Engineer: The target is a YlbF family regulator from Planctomycetota: MDDIVALAERLGKAIAASPQAAKLNAARKALEAEAETAQLLKDYNAQARKIAQLEDQQKPVEVQDKHKLEELHNRLAASQTFKSFTIAQVEYVDLMRKVNQAISRNIGEADRTRQPPAPA

The starting binder is a nanobody: QVQLQESGGGLVQAGGSLRLSCAASGQTYHIYMRGWFRQAPGKEREFVALILLIVDFQYYADSVQGRFTISRDNAETTVYLQMNSLKPEDTAVYYCAAGSEILFFDESEAQYWGQGTQVTVSS

How does it sit?

Analyst: The structures and binding effects here are all computed predictions, with no laboratory measurement behind them. Numbering is sequential along each chain, not an antibody scheme.

The nanobody lies across a helical surface. CDR1 meets target Tyr44, Ile51 and Glu55. CDR2 runs from target His73 past Phe82, Ile87 and Val90 to Asp94, and CDR3 lies alongside it, reaching target Thr86, Gln89 and Val93. Each mutant is compared with the parent, meaning the best design so far.

Engineer: Binder Phe57 rests on target Ile87 and Val90, and binder Phe105 on target Val90, Val93 and Asp94. Is predicted binding gained or reduced with Phe57Tyr + Phe105Leu?

Analyst: Neither; it's about unchanged, so the parent stays. Both new residues keep the same partners, probably because tyrosine preserves the ring and leucine is still hydrophobic.

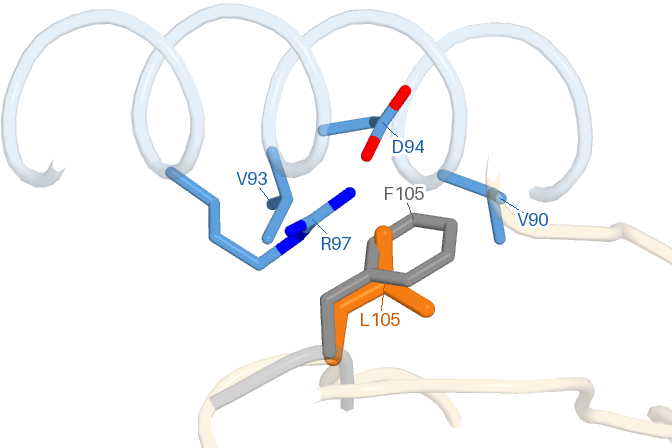
Phe105Leu, with the old side chain gray, the new one orange, and target Val90, Val93, Asp94 and Arg97 blue. Each close-up shows one of several predicted models, with close polar atoms joined by dashes; the text follows the consensus of the predictions, so the two can differ.

Engineer: Binder Ile102 touches target Phe82 and Thr86, binder Leu103 touches target Gln89, and binder Ser108 has no stable partner. Would Ile102Gly + Leu103Phe + Ser108Asp be a predicted gain or loss?

Analyst: Neither one. The pose shifts and positions 102 and 103 let go, while binder Asp108 and Glu44 form salt bridges with target Arg114 and Arg105, respectively. These may offset the lost packing.

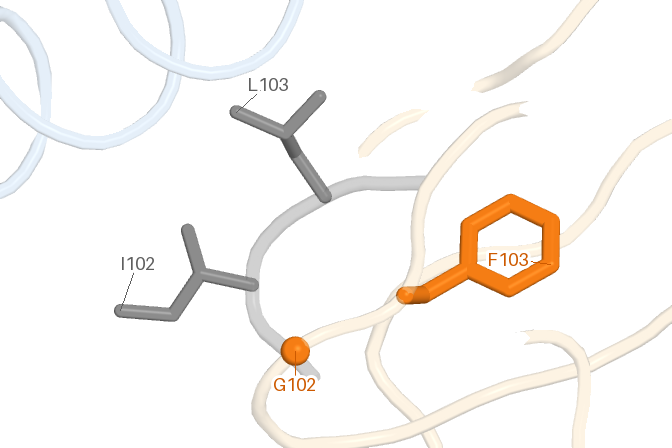
Leu103Phe + Ile102Gly, with the old binder laid onto the new pose.

Engineer: Phe57Leu + Ile102Tyr changes the ring on target Ile87 and Val90 and the side chain on target Phe82 and Thr86. Before I order it, is it expected to hurt binding?

Analyst: Yes, predicted binding suffers. Binder Tyr102 keeps both partners, but Leu57 holds only target Ile87. Losing the flat ring may be the cost, though the bulkier residue at 102 could contribute.

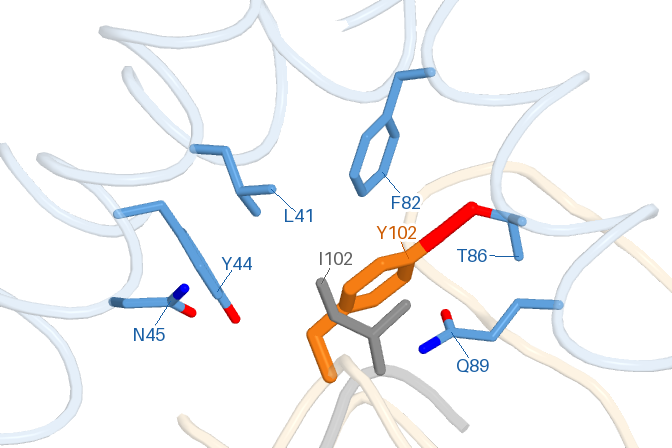
Ile102Tyr near target Leu41, Tyr44, Phe82 and Thr86.

Engineer: Binder Leu52 shares target Val90 with binder Phe57, and Leu53 grazes target His73. Any predicted binding penalty from Leu52His + Leu53Tyr + Phe57Ala?

Analyst: Yes, a penalty. Binder His52 lies against target Thr86, Tyr53 still only grazes its partner, and Ala57 has no lasting contact. The likely problem is stripping hydrophobic cover from target Ile87 and Val90.

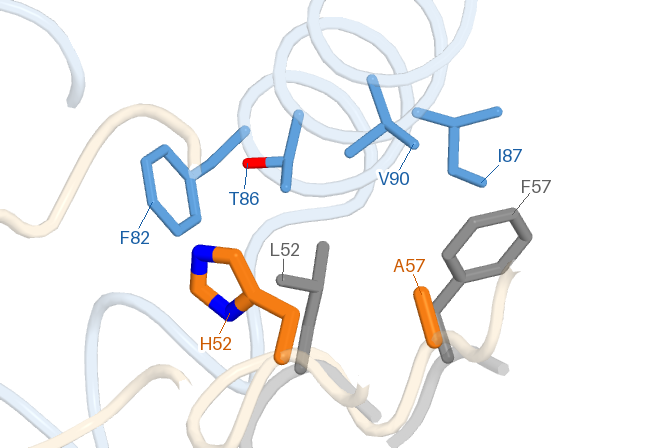
Leu52His + Phe57Ala beside target Phe82, Thr86, Ile87 and Val90.

Engineer: Leu53Ile + Phe57Leu + Phe105His alters that light touch on target His73 and both rings on target Val90. Is modelled binding better, or not?

Analyst: Not. It's worse. Binder Ile53 remains marginal, Leu57 keeps only target Ile87, and His105 trades its packing for a hydrogen bond to target Gln89. Binder positions 52, 57 and 105 all leave target Val90, which plausibly outweighs the new bond.

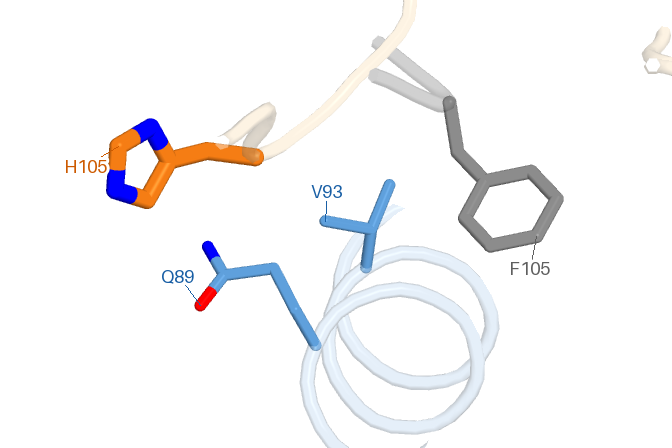
Phe105His near target Gln89 and Val93, with the old binder laid onto the new pose.

Engineer: Again take binder Leu52, on target Val90, and Phe57, on target Ile87 and Val90. In which direction does Leu52Phe + Phe57Ser push predicted binding?

Analyst: Sharply downward. The binder has no reliable placement, so there are no new contacts to read. Small, polar serine may leave the hydrophobic patch bare, and phenylalanine may crowd position 52.

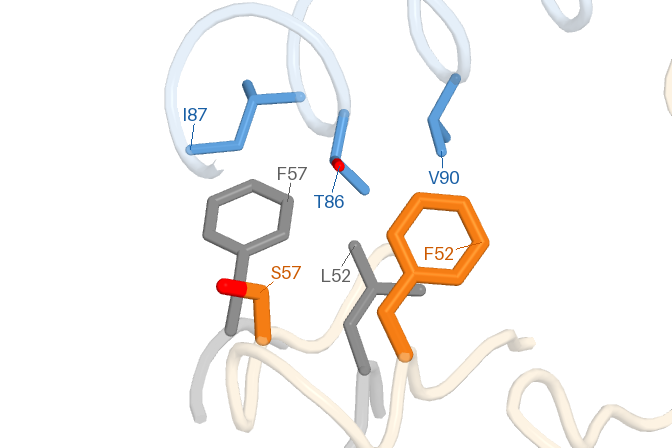
Leu52Phe + Phe57Ser with target Thr86, Ile87 and Val90.

Engineer: Binder Tyr59 lies on target Val90, Glu91 and Asp94, hydrogen-bonding to the last. Phe57Tyr + Tyr59Leu + Phe105Tyr changes it and the other rings on that valine. Is predicted binding gained or reduced?

Analyst: Neither; it's about level. In a shifted pose, binder Tyr57 touches target Ile87 and hydrogen-bonds to target Glu91. Binder Leu59 keeps target Asp94, and binder Tyr105 disengages. The new bond may compensate, and contact from 105 appears dispensable.

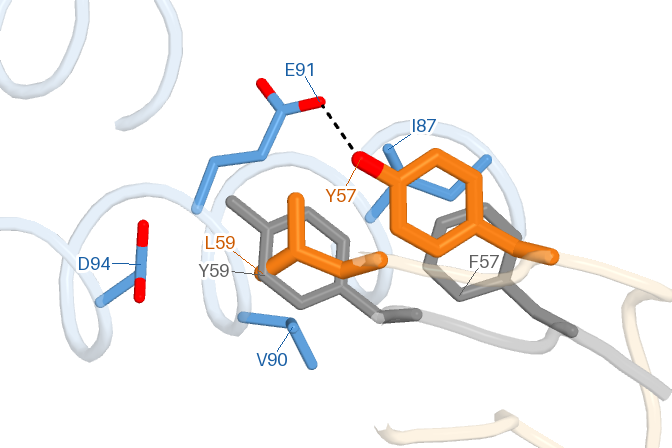
Tyr59Leu + Phe57Tyr against target Ile87, Val90, Glu91 and Asp94.

Engineer: Binder Tyr29 touches target Ile51, Val61 and Lys66 and hydrogen-bonds to target Glu55. Binder Phe105 covers target Val90, Val93 and Asp94. Would Tyr29Pro + Phe105Leu be a computed gain or loss?

Analyst: Neither one. Binder Leu105 retains those partners, while Pro29 keeps just target Ile51. The tyrosine apparently contributes less than its contacts suggest.

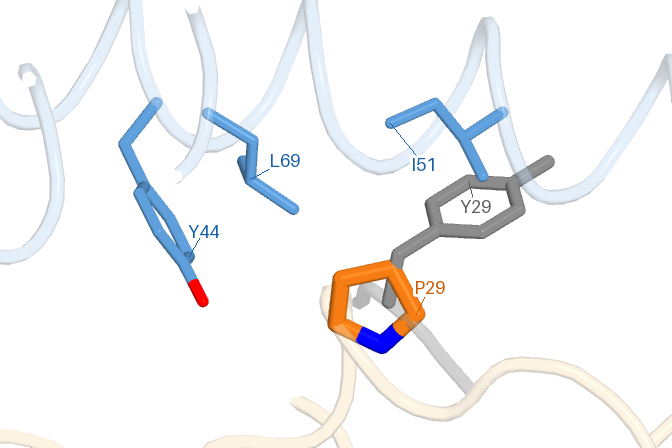
Tyr29Pro near target Tyr44, Ile51 and Leu69, with the old binder laid onto the new pose.

Engineer: Binder Tyr32 packs against and hydrogen-bonds to target Tyr44. Tyr32Trp + Phe57Val changes it along with the ring on target Ile87 and Val90. Before it goes on the order sheet, does it hurt?

Analyst: Yes, modelled binding suffers. Binder Trp32 keeps both interactions and adds target Leu69 and His73, while Val57 touches target Lys83 and Ile87. I suspect the extra CDR1 packing cannot replace the ring at 57.

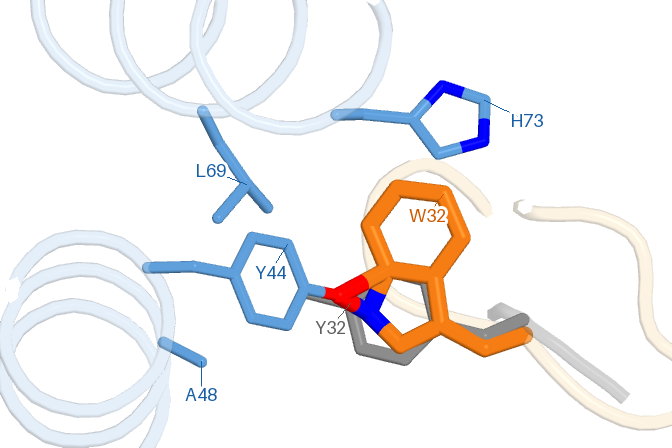
Tyr32Trp among target Tyr44, Ala48, Leu69 and His73.

Engineer: In the binder, Gln27 meets target Glu55; Ile54 meets target Tyr44, His73, Ala77 and Phe82; and Val55 meets target Phe82 and Lys83. Any predicted penalty from Gln27Ile + Ile54Trp + Val55Asp?

Analyst: None, and no bonus either. Binder Ile27 touches target Val61 and makes a backbone hydrogen bond with target Glu55. Binder Trp54 adds target Leu76, but Asp55 only brushes target Lys83. Added packing may balance what is lost at 55.

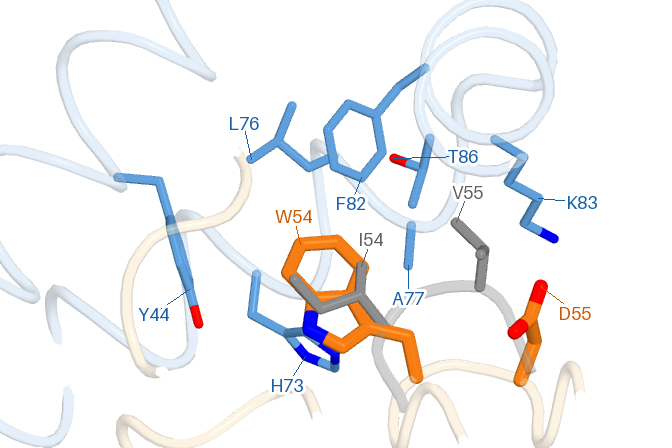
Ile54Trp + Val55Asp with target Tyr44, His73, Leu76, Phe82 and Lys83.

Engineer: Tyr32Leu + Tyr59Thr replaces the tyrosines that hydrogen-bond to target Tyr44 and Asp94. Is expected binding better, or not?

Analyst: Not. It's worse. Binder Leu32 still touches target Tyr44 and Thr59 keeps only target Val90, with both hydrogen bonds gone. Threonine may be too short to reach along the helix, though either edit could matter.

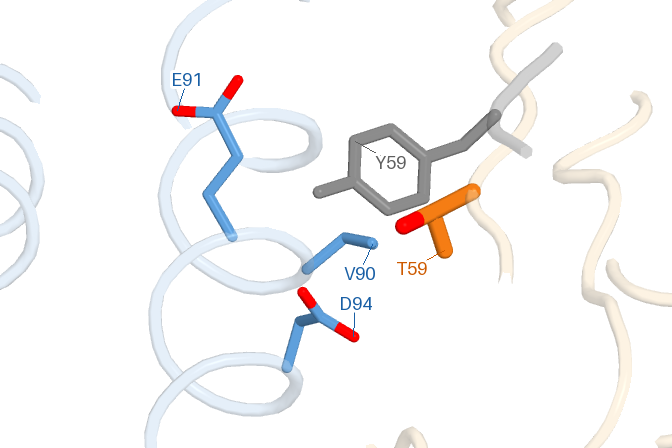
Tyr59Thr beside target Val90, Glu91 and Asp94.

Engineer: Binder Tyr29 bonds to target Glu55, which binder His30 skims, and Phe105 sits by target Val93. In which direction does Tyr29Ser + His30Thr + Phe105Leu push predicted binding?

Analyst: Nowhere; it stays about put. Binder Ser29 only brushes target Ile51 and Leu69, Thr30 settles on target Ala48, and Leu105 preserves the old contacts. Again, the ring at 29 seems optional.

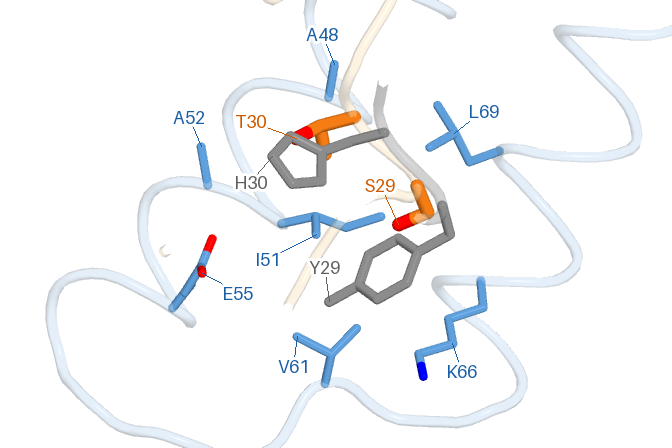
Tyr29Ser + His30Thr near target Ala48, Ile51, Glu55 and Leu69.

Engineer: Tyr29Ser + His30Lys + Val55Asp changes the same pair by target Glu55, plus the valine on target Phe82 and Lys83. Is computed binding gained or reduced?

Analyst: Greatly reduced, with no trustworthy pose to explain why. Binder Ser29 and Asp55 each appear in a neutral mutant, so the cause could be binder Lys30, or weakening both loops without compensation.

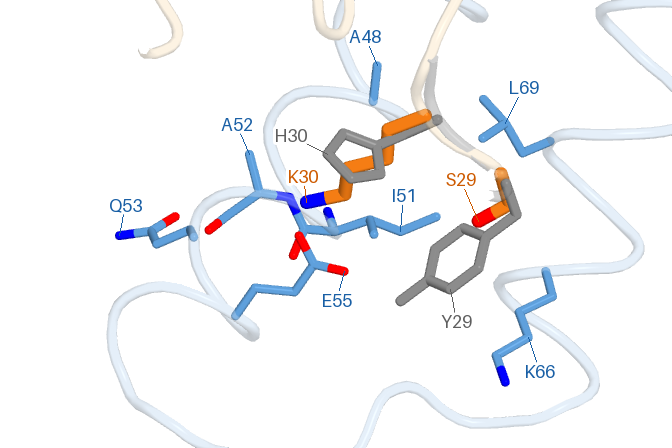
Tyr29Ser + His30Lys laid onto the parent's pose, near target Ala48, Ile51, Glu55 and Lys66.

Engineer: With binder His30 skimming target Glu55 and Tyr32 bonded to target Tyr44, would His30Ser + Tyr32Ala be a predicted gain or loss?

Analyst: Neither one. Binder Ser30 just reaches target Ala48, and Ala32 makes no stable contact. That tolerance points to position 59 as the likelier culprit in Tyr32Leu + Tyr59Thr.

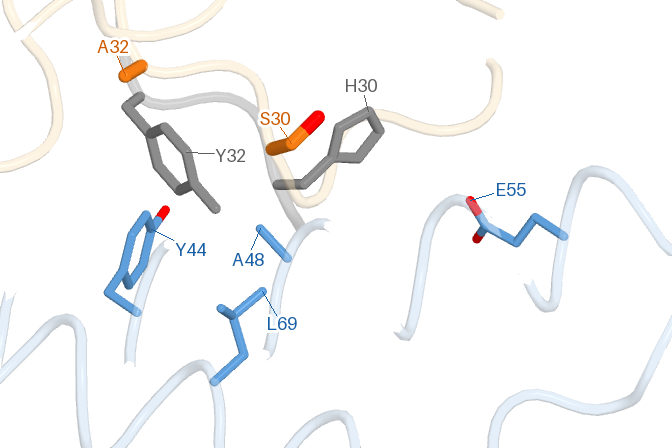
Tyr32Ala + His30Ser with target Tyr44, Ala48, Glu55 and Leu69.

Engineer: Phe57Trp + Tyr59Ala swaps the rings spanning target Ile87, Val90, Glu91 and Asp94. Before I order it, does it hurt binding?

Analyst: Yes, predicted binding suffers badly, and no dependable pose emerges. Alanine probably removes too much at 59, and tryptophan either fits poorly or cannot make up for it.

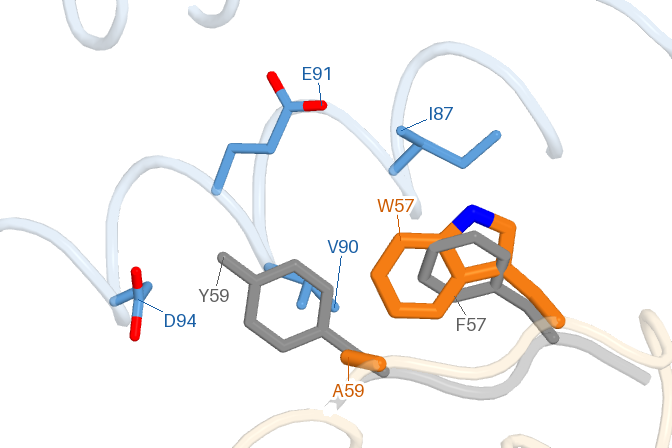
Phe57Trp + Tyr59Ala by target Ile87, Val90, Glu91 and Asp94.

Engineer: Binder Val55 touches target Phe82 and Lys83, Phe57 touches target Ile87 and Val90, and binder Ser100 has no regular partner. Any predicted penalty from Val55Ile + Phe57Tyr + Ser100Arg?

Analyst: None; it's a bonus, and this mutant becomes the parent. Binder Ile55 adds target Thr86 and Ile87, Tyr57 keeps the ring's contacts, and Arg100 forms a salt bridge with target Asp56. Since earlier Phe57Tyr mutants are neutral, fuller packing at 55 or the charge pair seems the likelier source, but neither is isolated.

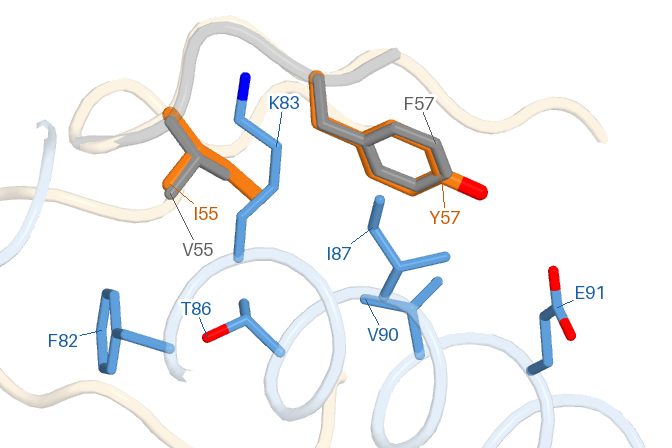
Val55Ile + Phe57Tyr against target Phe82, Lys83, Thr86, Ile87 and Val90.

Engineer: In this parent, binder Ile54 lies on target His73, Leu76, Ala77 and Phe82, and binder Phe104 on target Gln89 and Val93. Is predicted binding better after Ile54Lys + Phe104Leu, or not?

Analyst: Better, yes, so both edits carry forward. The pose shifts. Binder Lys54 lies along target His73 and hydrogen-bonds to target Asn74, Leu104 moves to target Ala48, and binder Tyr32 bonds to target Glu70. Lysine's long stem and charged tip may suit this polar edge, but the gain could equally come from the leucine or the reseating.

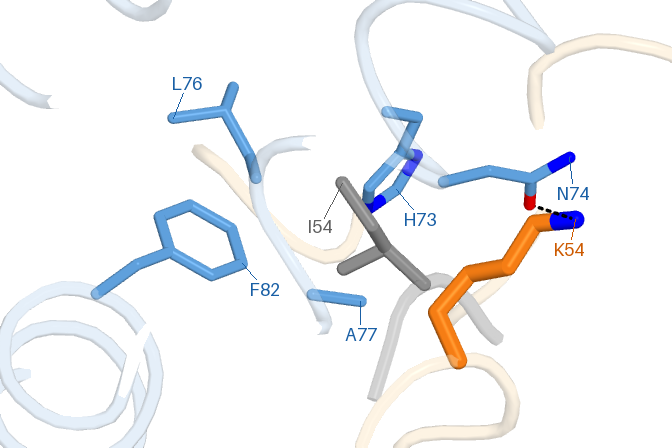
Ile54Lys among target His73, Asn74, Leu76, Ala77 and Phe82.

Engineer: Now binder His30 grazes target Leu69, while binder Tyr32 has that bond and rests on target His73. In which direction does His30Thr + Tyr32Pro push modelled binding?

Analyst: Nowhere much, so the parent stays. Binder Thr30 brushes target Ile51 and Glu55, and binder Pro32 keeps target His73 but loses the bond. Contacts come and go elsewhere, perhaps cancelling out.

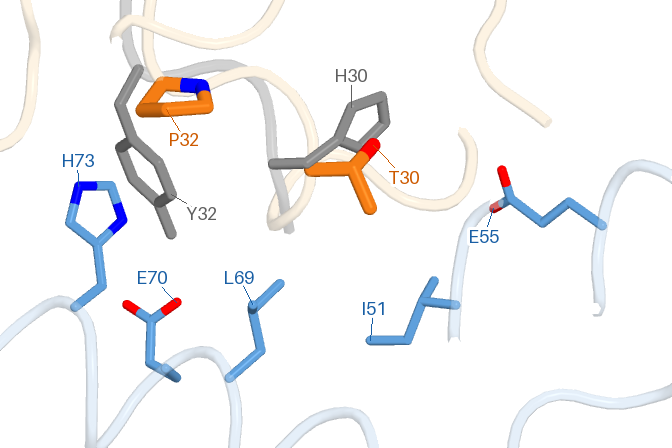
Tyr32Pro + His30Thr near target Ile51, Glu55, Leu69, Glu70 and His73.

Engineer: Which design comes out best overall?

Analyst: The one carrying Ile54Lys + Val55Ile + Phe57Tyr + Ser100Arg + Phe104Leu: QVQLQESGGGLVQAGGSLRLSCAASGQTYHIYMRGWFRQAPGKEREFVALILLKIDYQYYADSVQGRFTISRDNAETTVYLQMNSLKPEDTAVYYCAAGREILLFDESEAQYWGQGTQVTVSS

Its predicted binding is far better than the starting design's, and its interface is modelled with confidence.

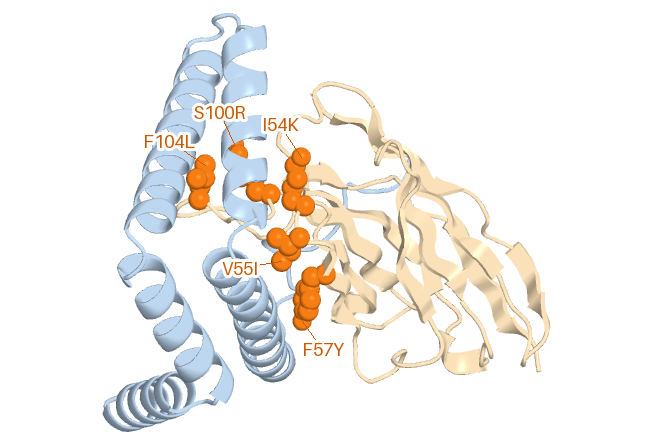
The whole final complex, with the target pale blue, the binder pale orange and side chains that differ from the start as orange spheres.

Engineer: So what does this target want from a binder?

Analyst: The predictions favor a CDR2 that covers the target's hydrophobic Phe82, Ile87 and Val90. That means phenylalanine or tyrosine at binder position 57, leucine at 52 and isoleucine at 55. Position 59 favors a side chain that reaches target Asp94, with tyrosine retained and leucine tolerated. Around that core, the improved designs bring lysine at 54, arginine at 100 and leucine at 104. Edits always come in groups, so these individual preferences are inferences.

Binder positions 29, 32 and 105 can give up their rings at little predicted cost. The changes to avoid are non-aromatic residues at 57, short ones at 59, even with tryptophan at 57, and the combination Tyr29Ser + His30Lys + Val55Asp.